Client: The target is a histidine phosphatase family protein from Neptunomonas.

Target sequence: MRLLTLVRHAKSSWKDPDLTDYERPLNKRGRRDLPHAAQRCKAQLPPPDIIIASGAVRTWITATAIHQHFGLAVPLIEDDSLYLASAEAMAALLMGQSDHHVMLVGHNPGLTELVYALSGEALDKFPTSAILHLHLNLDDWADLHLDCGIISHFDYPKLHK

Starting minibinder: MSEELTFEELEEILDSVDPTSENAVLLAEEIAEYVEDEDPEFADRVNARGQKAYKKLSPEQKAAYKEKAAILEDDSLEVLVALIEYVQSVQ

Predicted structure:
């Protein structure tokens, strides 16, 4: 069995049109929600063996905040193949992994599409700062396939307001 | 108190604002941030209107925009309503 945790980055700001999309910072709600989401991630899930995020500012800040709760022993890896990645691109990255529990911090719609591909669940929403945990019926990541897992946990900020 | 603004209402409000003002940019951005979680395609269209308006601003208007934007960091309905009321009051 393999474990997968999918995280959508915290809410970002559109307020600086001179920045690229890659550079957009978090907005106030994102900065408020993220510490709480990171704390709940630590409290509710088994620790990841690796955290991988795109280098976009919003995903990297999100991954860093979560990583701080798990500590320096957990590798935090930048991989720009996750930047606005499709479900197929994320699946390709996962198929190369060897760790038991992988955490990805990424973007929609690719995250929502990946959840559907792996679990058969069509989510109505995957909000910013949401954390979704999957149990995958796999011996090796290389055997990743459609409908190989189930959603075991789904958490997001509005559940706690 | 639980009454929400519809996307049609938000678009009509944005249509009523002086398109050459930095307030048009601020309103478009605040609407986009407010609706993004529910309808990202609508948010993108509204933000594109804001980006077009921003490119036409004078340097003085861009400076005024940046000062106002620094205060408007929240995407709550309360902040959006306050911005709408402000913009409608000054034109």
């Amino acid at each position: 069995m393999r474990l997968l945790t999918l995280v959508r980055h915290a809410k970002s700001s559109w307020k600086d049109p001179d920045l690229t999309d890659y550079e957009r910072p978090l907005n106030k709600r994102g900065r408020r929600d993220l510490p709480h989401a990171a704390q709940r991630c630590k409290a509710q899930l088994p620790p990841p063996d690796i955290i991988i995020a795109s280098g976009a500012v919003r995903t990297w800040i999100t991954a860093t905040a979560i990583h701080q709760h798990f500590g320096l022993a957990v590798p935090l890896i930048e991989d720009d193949s996750l930047y606005l990645a499709s479900a197929e691109a994320m699946a390709a990255l996962l198929m190369g992994q060897s760790d038991h529990h992988v955490m990805l911090v990424g973007h929609n719609p690719g995250l929502t599409e990946l959840v559907y591909a792996l679990s058969g669940e069509a989510l109505d929403k995957f909000p910013t700062s949401a954390i979704l945990h999957l149990h995958l019926n796999l011996d090796d990541w290389a055997d990743l396939h459609l409908d190989c897992g189930i959603i075991s946990h789904f958490d997001y900020p509005k559940l706690h307001k | 108190m639980s009454e929400e603004l519809t996307f049609e209402e938000l678009e009509e409000i944005l249509d009523s604002v002086d398109p050459t003002s930095e307030n048009a940019v601020l309103l478009a951005e605040e609407i986009a941030e407010y609706v993004e979680d529910e309808d990202p395609e609508f948010a993108d269209r509204v933000n594109a209107r804001g980006q077009k308006a921003y490119k036409k601003l004078s340097p003085e208007q861009k400076a005024a925009y940046k000062e106002k934007a620094a205060i408007l960091e929240d995407d709550s309905l309360e902040v959006l309503v306050a911005l709408i009321e402000y913009v409608q009051s000054v034109q």

Consultant: All the structures and outcomes we discuss are computed predictions, not laboratory measurements.

Client: How does a binder mutant with E29D and E30I fare?

Consultant: It ranks worse than the start. In helix 2, Glu29 rests against the target's Trp14 and Lys15, while Glu30 forms a salt bridge with that lysine. Aspartate shortens the first side chain and isoleucine removes the second's charge. Either could matter, but the mutant cannot be placed reliably on the target.

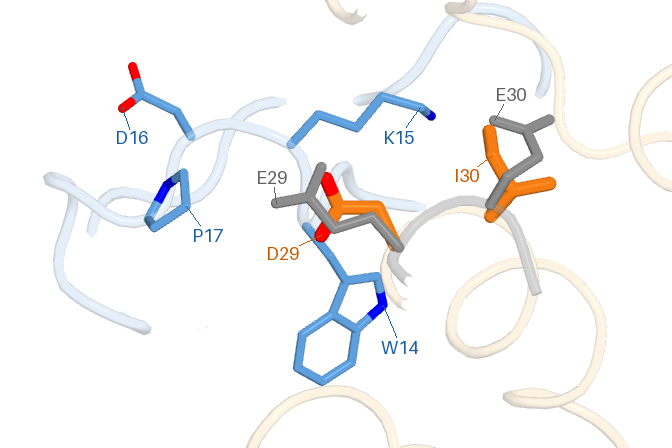
E29D and E30I near target Trp14 and Lys15, with old side chains gray, new ones orange and target residues blue. Only one of the repeated predictions is pictured each time, with dashes for its possible hydrogen bonds; the discussion ignores those that don't recur across predictions.

Client: Back on the starting design, what about E29R, Y54D, L72M and D75E?

Consultant: Predicted affinity decreases sharply, leaving no dependable binding geometry. Charge repulsion is plausible: Arg29 puts a positive charge where the target's Lys15 sat, and Asp54 replaces a tyrosine that touched the target's Pro17 and hydrogen-bonded to its acidic Asp18. The loop swaps at 72 and 75 also alter interface residues, so no single swap takes the blame.

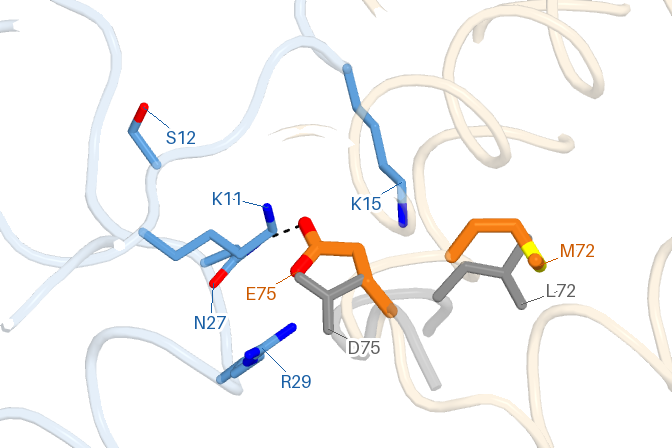
D75E and L72M with target Lys11, Lys15, Asn27 and Arg29.

Client: And N47D alone?

Consultant: That ranks far worse than the start. Asn47, in binder helix 3, lies against the target's Trp14. Aspartate is nearly the same size, so the likely problem is the cost of shielding a charge from water beside the ring. The new contacts are too uncertain to confirm this.

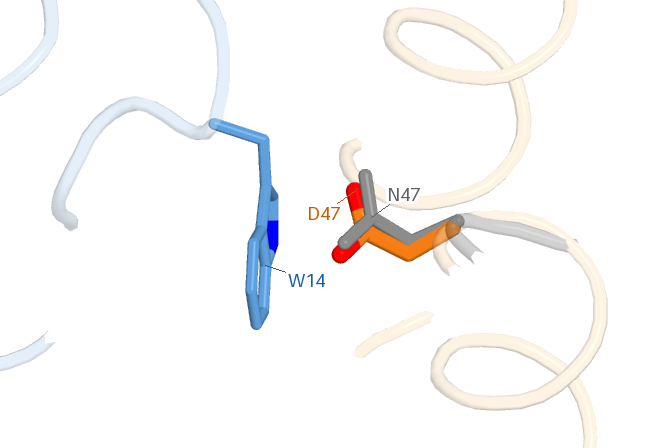
N47D beside target Trp14, with the mutant laid onto the earlier design's pose.

Client: What does D75Y do?

Consultant: The modelled interaction gets much weaker. The binder's loop residue Asp75 forms salt bridges with the target's Lys11 and Arg29 and a hydrogen bond with its Asn27. A bulky, neutral tyrosine probably suits this positive patch poorly, though no trustworthy arrangement emerges for the mutant.

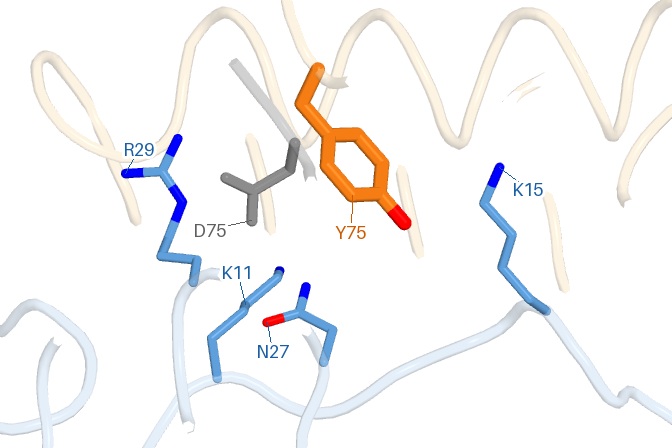
D75Y with target Lys11, Asn27 and Arg29.

Client: How about E29D with N47T?

Consultant: It ranks worse, so the start remains the best design so far. Both original residues touch the target's Trp14. A shorter acid and a branched threonine may fit around the ring less well, but their effects are inseparable and the mutant's placement is uncertain.

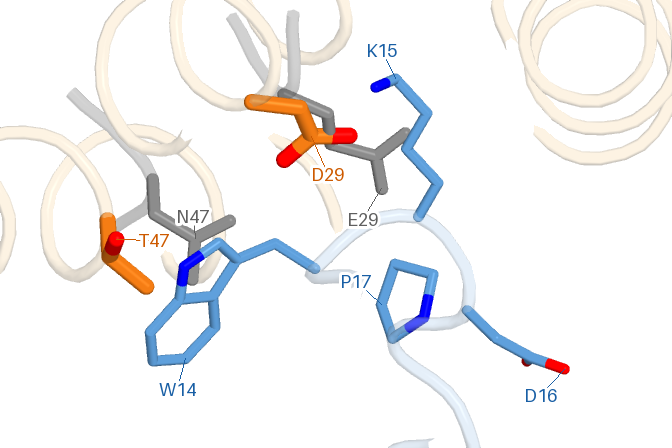
E29D and N47T around target Trp14 and Lys15.

Client: What happens with D44R?

Consultant: Predicted affinity increases greatly, making this the best design so far. Asp44 in helix 3 only grazes the target's Trp14, whereas arginine lies against both Trp14 and Leu84. Its long side chain seems to gain enough contact to outweigh the like charge of the target's nearby Arg58.

The interface also shifts. The backbones of binder Glu36 and Asp37 gain hydrogen bonds to target Arg8, and Glu36 bonds to target Ser12, while binder Tyr54 and Lys66 let go of target Asp18.

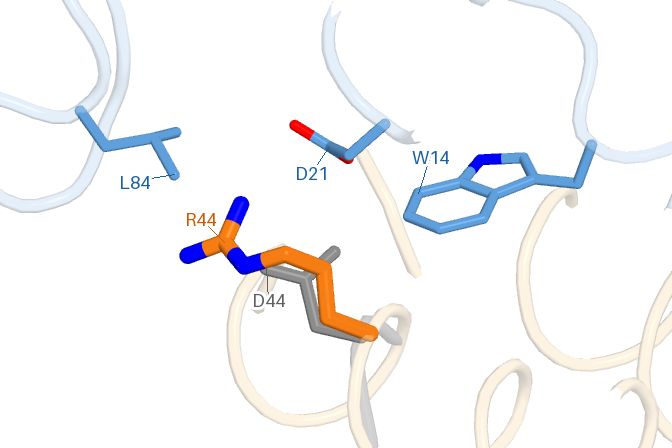
D44R with target Trp14, Asp21 and Leu84, the old binder laid onto the new pose.

Client: Building on that, what about E29H, P40R, R44S and E73A?

Consultant: This mutant ranks far worse. His29 keeps glutamate's contacts, and position 73 only skims the target's Lys28 either way. Arg40 retains proline's contact with target Asn108, reaches Trp14 and pairs with Asp21, but approaches the target's positive Arg24 and Arg58. Ser44 gives up target Leu84 and most of its contact with Trp14. That loss and the repulsion are both plausible causes.

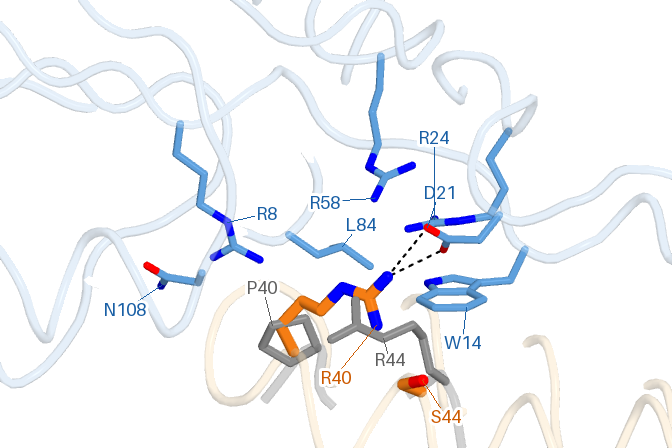
P40R and R44S with target Trp14, Asp21, Arg24, Arg58 and Leu84.

Client: With Arg44 back in place, what does L72M do alone?

Consultant: Predicted affinity is essentially unchanged, and the swap is not kept. In this design, loop residue Leu72 only brushes the target's Lys15, as does methionine. Exchanging similar hydrophobic side chains at such a light contact apparently matters little.

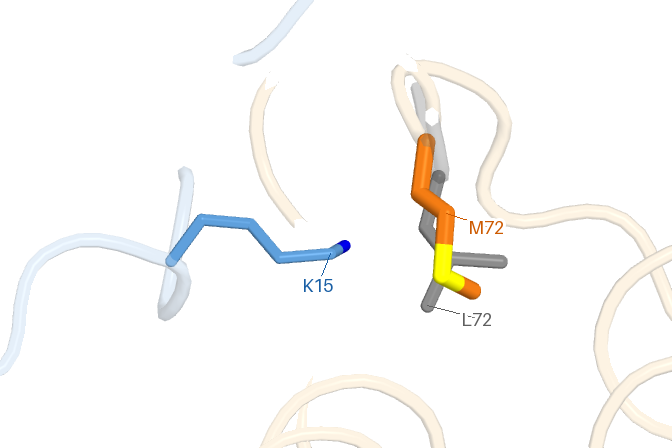
L72M beside target Lys15.

Client: And E30D with Q51L?

Consultant: It ranks about the same, so neither is carried forward. Asp30 preserves the salt bridge to the target's Lys15. In helix 3, Leu51 trades glutamine's hydrogen bond to the backbone of target Pro17 for nonpolar contact with that residue. Binder Lys66 regains target Asp18, while binder Glu29 loses its contacts, so gains and losses may cancel.

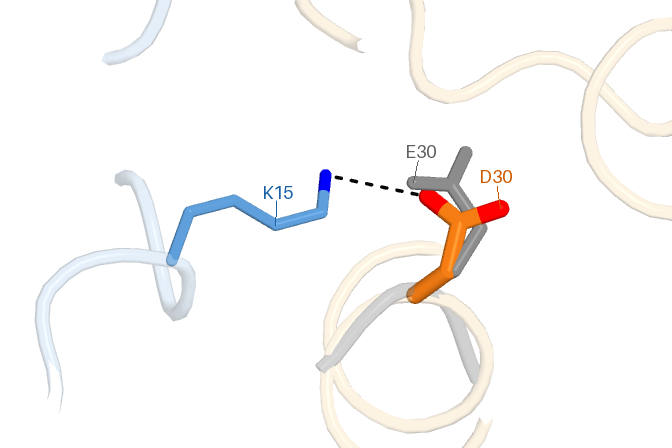
E30D beside target Lys15.

Client: What comes of A24Y and E30Q?

Consultant: The modelled interaction gets stronger, and both swaps join the best design so far. Gln30 replaces the salt bridge to the target's Lys15 with a hydrogen bond. Position 24, also in helix 2, makes no lasting target contact before or after. These contacts don't explain the gain, and either swap could be responsible.

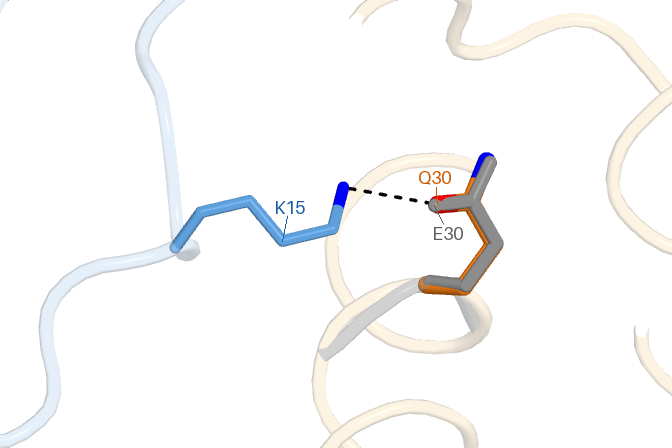
E30Q beside target Lys15.

Client: What if A53V is added?

Consultant: The ranking holds about level, and Ala53 stays. Neither residue at this helix 3 position consistently reaches the target. Binder Glu33 and Asp37 pick up contacts with target Ser13 and Thr128, respectively, without evident benefit.

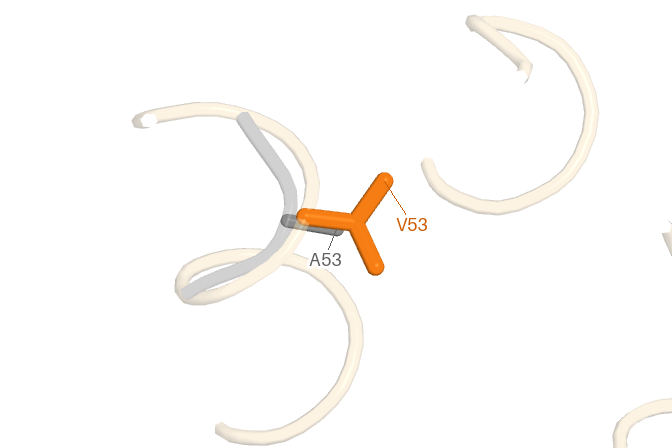
A53V, with no target residue close enough to be drawn.

Client: How does N47L compare?

Consultant: Predicted affinity decreases, so Asn47 stays. Leucine still touches the target's Trp14, but binder Ala32 loses that ring, and hydrogen bonds from the binder to target Asn27 and Arg8 disappear. Contacts gained with target Lys125 and Asp18 apparently don't compensate. Leucine's bulk may nudge helix 2 out of position, so a greasier neighbour for an aromatic ring need not help.

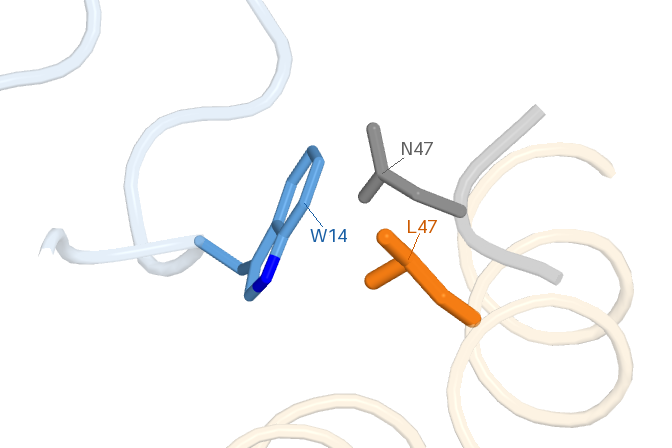
N47L beside target Trp14.

Client: What about S21T, E29T, D39S and E67K?

Consultant: This mutant ranks better and becomes the best design so far. Only position 29 steadily touches the target, with threonine resting against Trp14 and Lys15 as glutamate did. Positions 21 and 39 lie in loops, and 67 in helix 4. Binder Glu33 gains contacts with target Ser13 and Lys15, while binder Glu36 loses its salt bridge to target Lys11. Helix 2 may sit more snugly, but the credit belongs to the whole set.

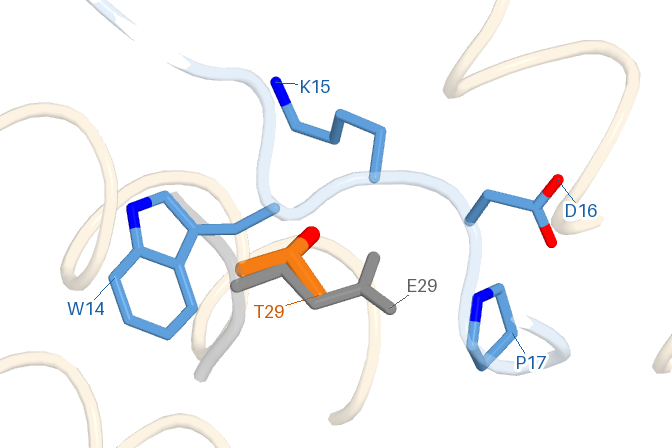
E29T with target Trp14, Lys15 and Pro17.

Client: From there, how do T29L, E33V, Y65W and L72F fare?

Consultant: The modelled interaction gets far weaker. Glu33 in helix 2 forms a salt bridge with the target's Lys15 and hydrogen bonds with its Ser13, Asn27 and Trp14 backbone. Valine's side chain can make none of these, a likely cause. However, Leu29 also shifts to target Pro17, and Trp65 and Phe72 lose their predecessors' hydrogen bonds to target Lys15.

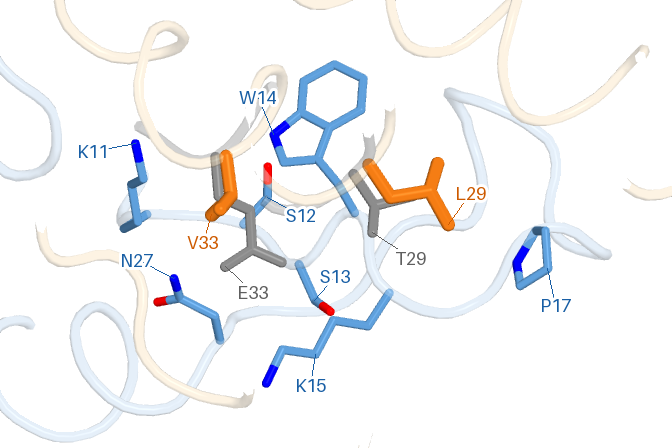
E33V and T29L with target Ser13, Trp14, Lys15, Pro17 and Asn27.

Client: And T29F, E33D, R44D and N47E instead?

Consultant: There is a large decrease in predicted affinity. Asp33 keeps the charge but seems too short for glutamate's network, contacting only the target's Lys11. Asp44 loses arginine's contacts with target Trp14 and Leu84. Phe29 and Glu47 both touch that tryptophan, Glu47 with a hydrogen bond, without rescuing the mutant. The earlier D44R result suggests its reversal contributes.

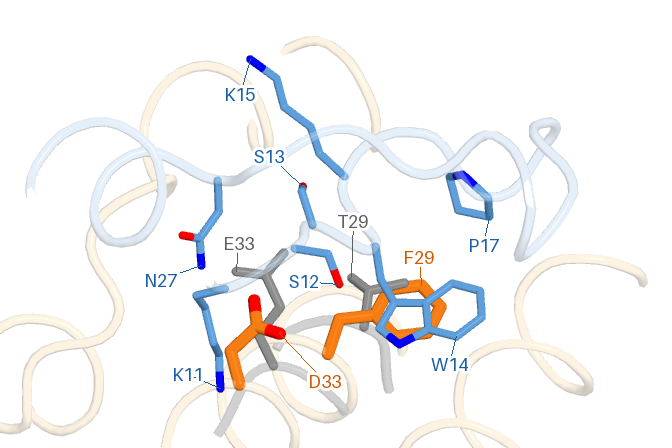
E33D and T29F with target Lys11, Trp14, Lys15 and Pro17.

Client: What does Q30W do to the best design so far?

Consultant: It ranks far worse. Tryptophan leans against the target's Lys15 but loses glutamine's hydrogen bond to it, and binder Ala69 and Leu72 lose that lysine too. Unlike glutamate, aspartate or glutamine, tryptophan has no side-chain oxygen to offer the lysine, and its bulk may crowd the site.

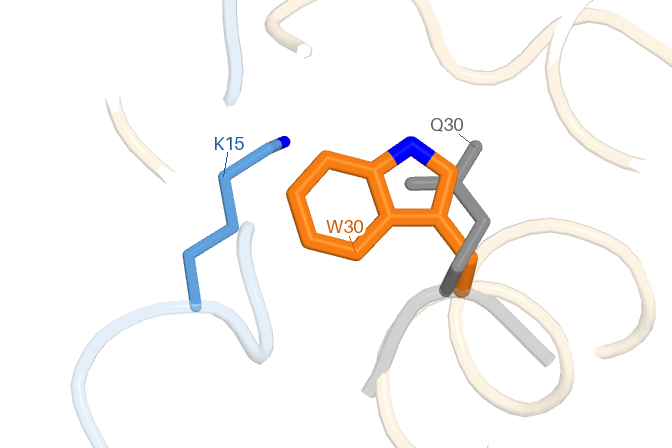
Q30W beside target Lys15.

Client: Which design comes out best overall?

Consultant: The one carrying S21T, A24Y, E29T, E30Q, D39S, D44R and E67K. It ranks far better than the start, and its interface is predicted with confidence.

Final sequence: MSEELTFEELEEILDSVDPTTENYVLLATQIAEYVEDESPEFARRVNARGQKAYKKLSPEQKAAYKKKAAILEDDSLEVLVALIEYVQSVQ

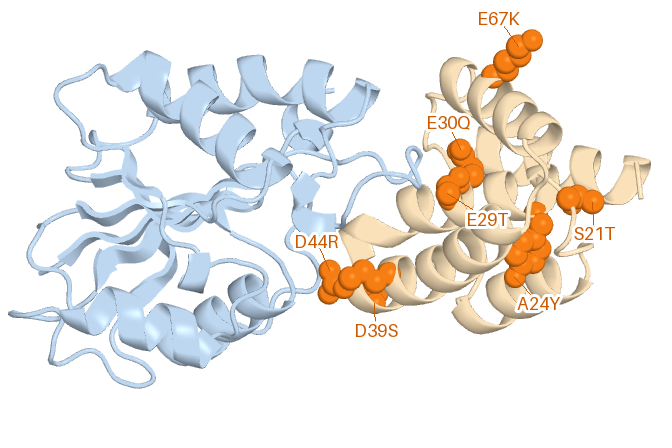
The final complex, target pale blue and binder pale orange, with side chains that differ from the start as orange spheres.

Client: So what does this target want from a binder?

Consultant: The predictions favor a close fit around the target's Trp14 and polar partners for its Lys15. Binder Thr29, Ala32, Glu33, Glu36, Ala43, Arg44 and Asn47 surround the tryptophan. The clearest gain comes from arginine at 44, long enough to reach target Leu84 as well. At 47, neutral asparagine is preferred to aspartate or leucine.

Facing the lysine, binder position 30 appears to need a hydrogen-bond acceptor, charged or not. Glutamate at 33 supplies both reach and charge, although it is only ever replaced alongside other swaps. Aspartate at 75 suits the positive patch around the target's Lys11 and Arg29.

The predictions argue against large aromatics at binder positions 30 and 75, an acid at 47, and short side chains at 44 and probably 33.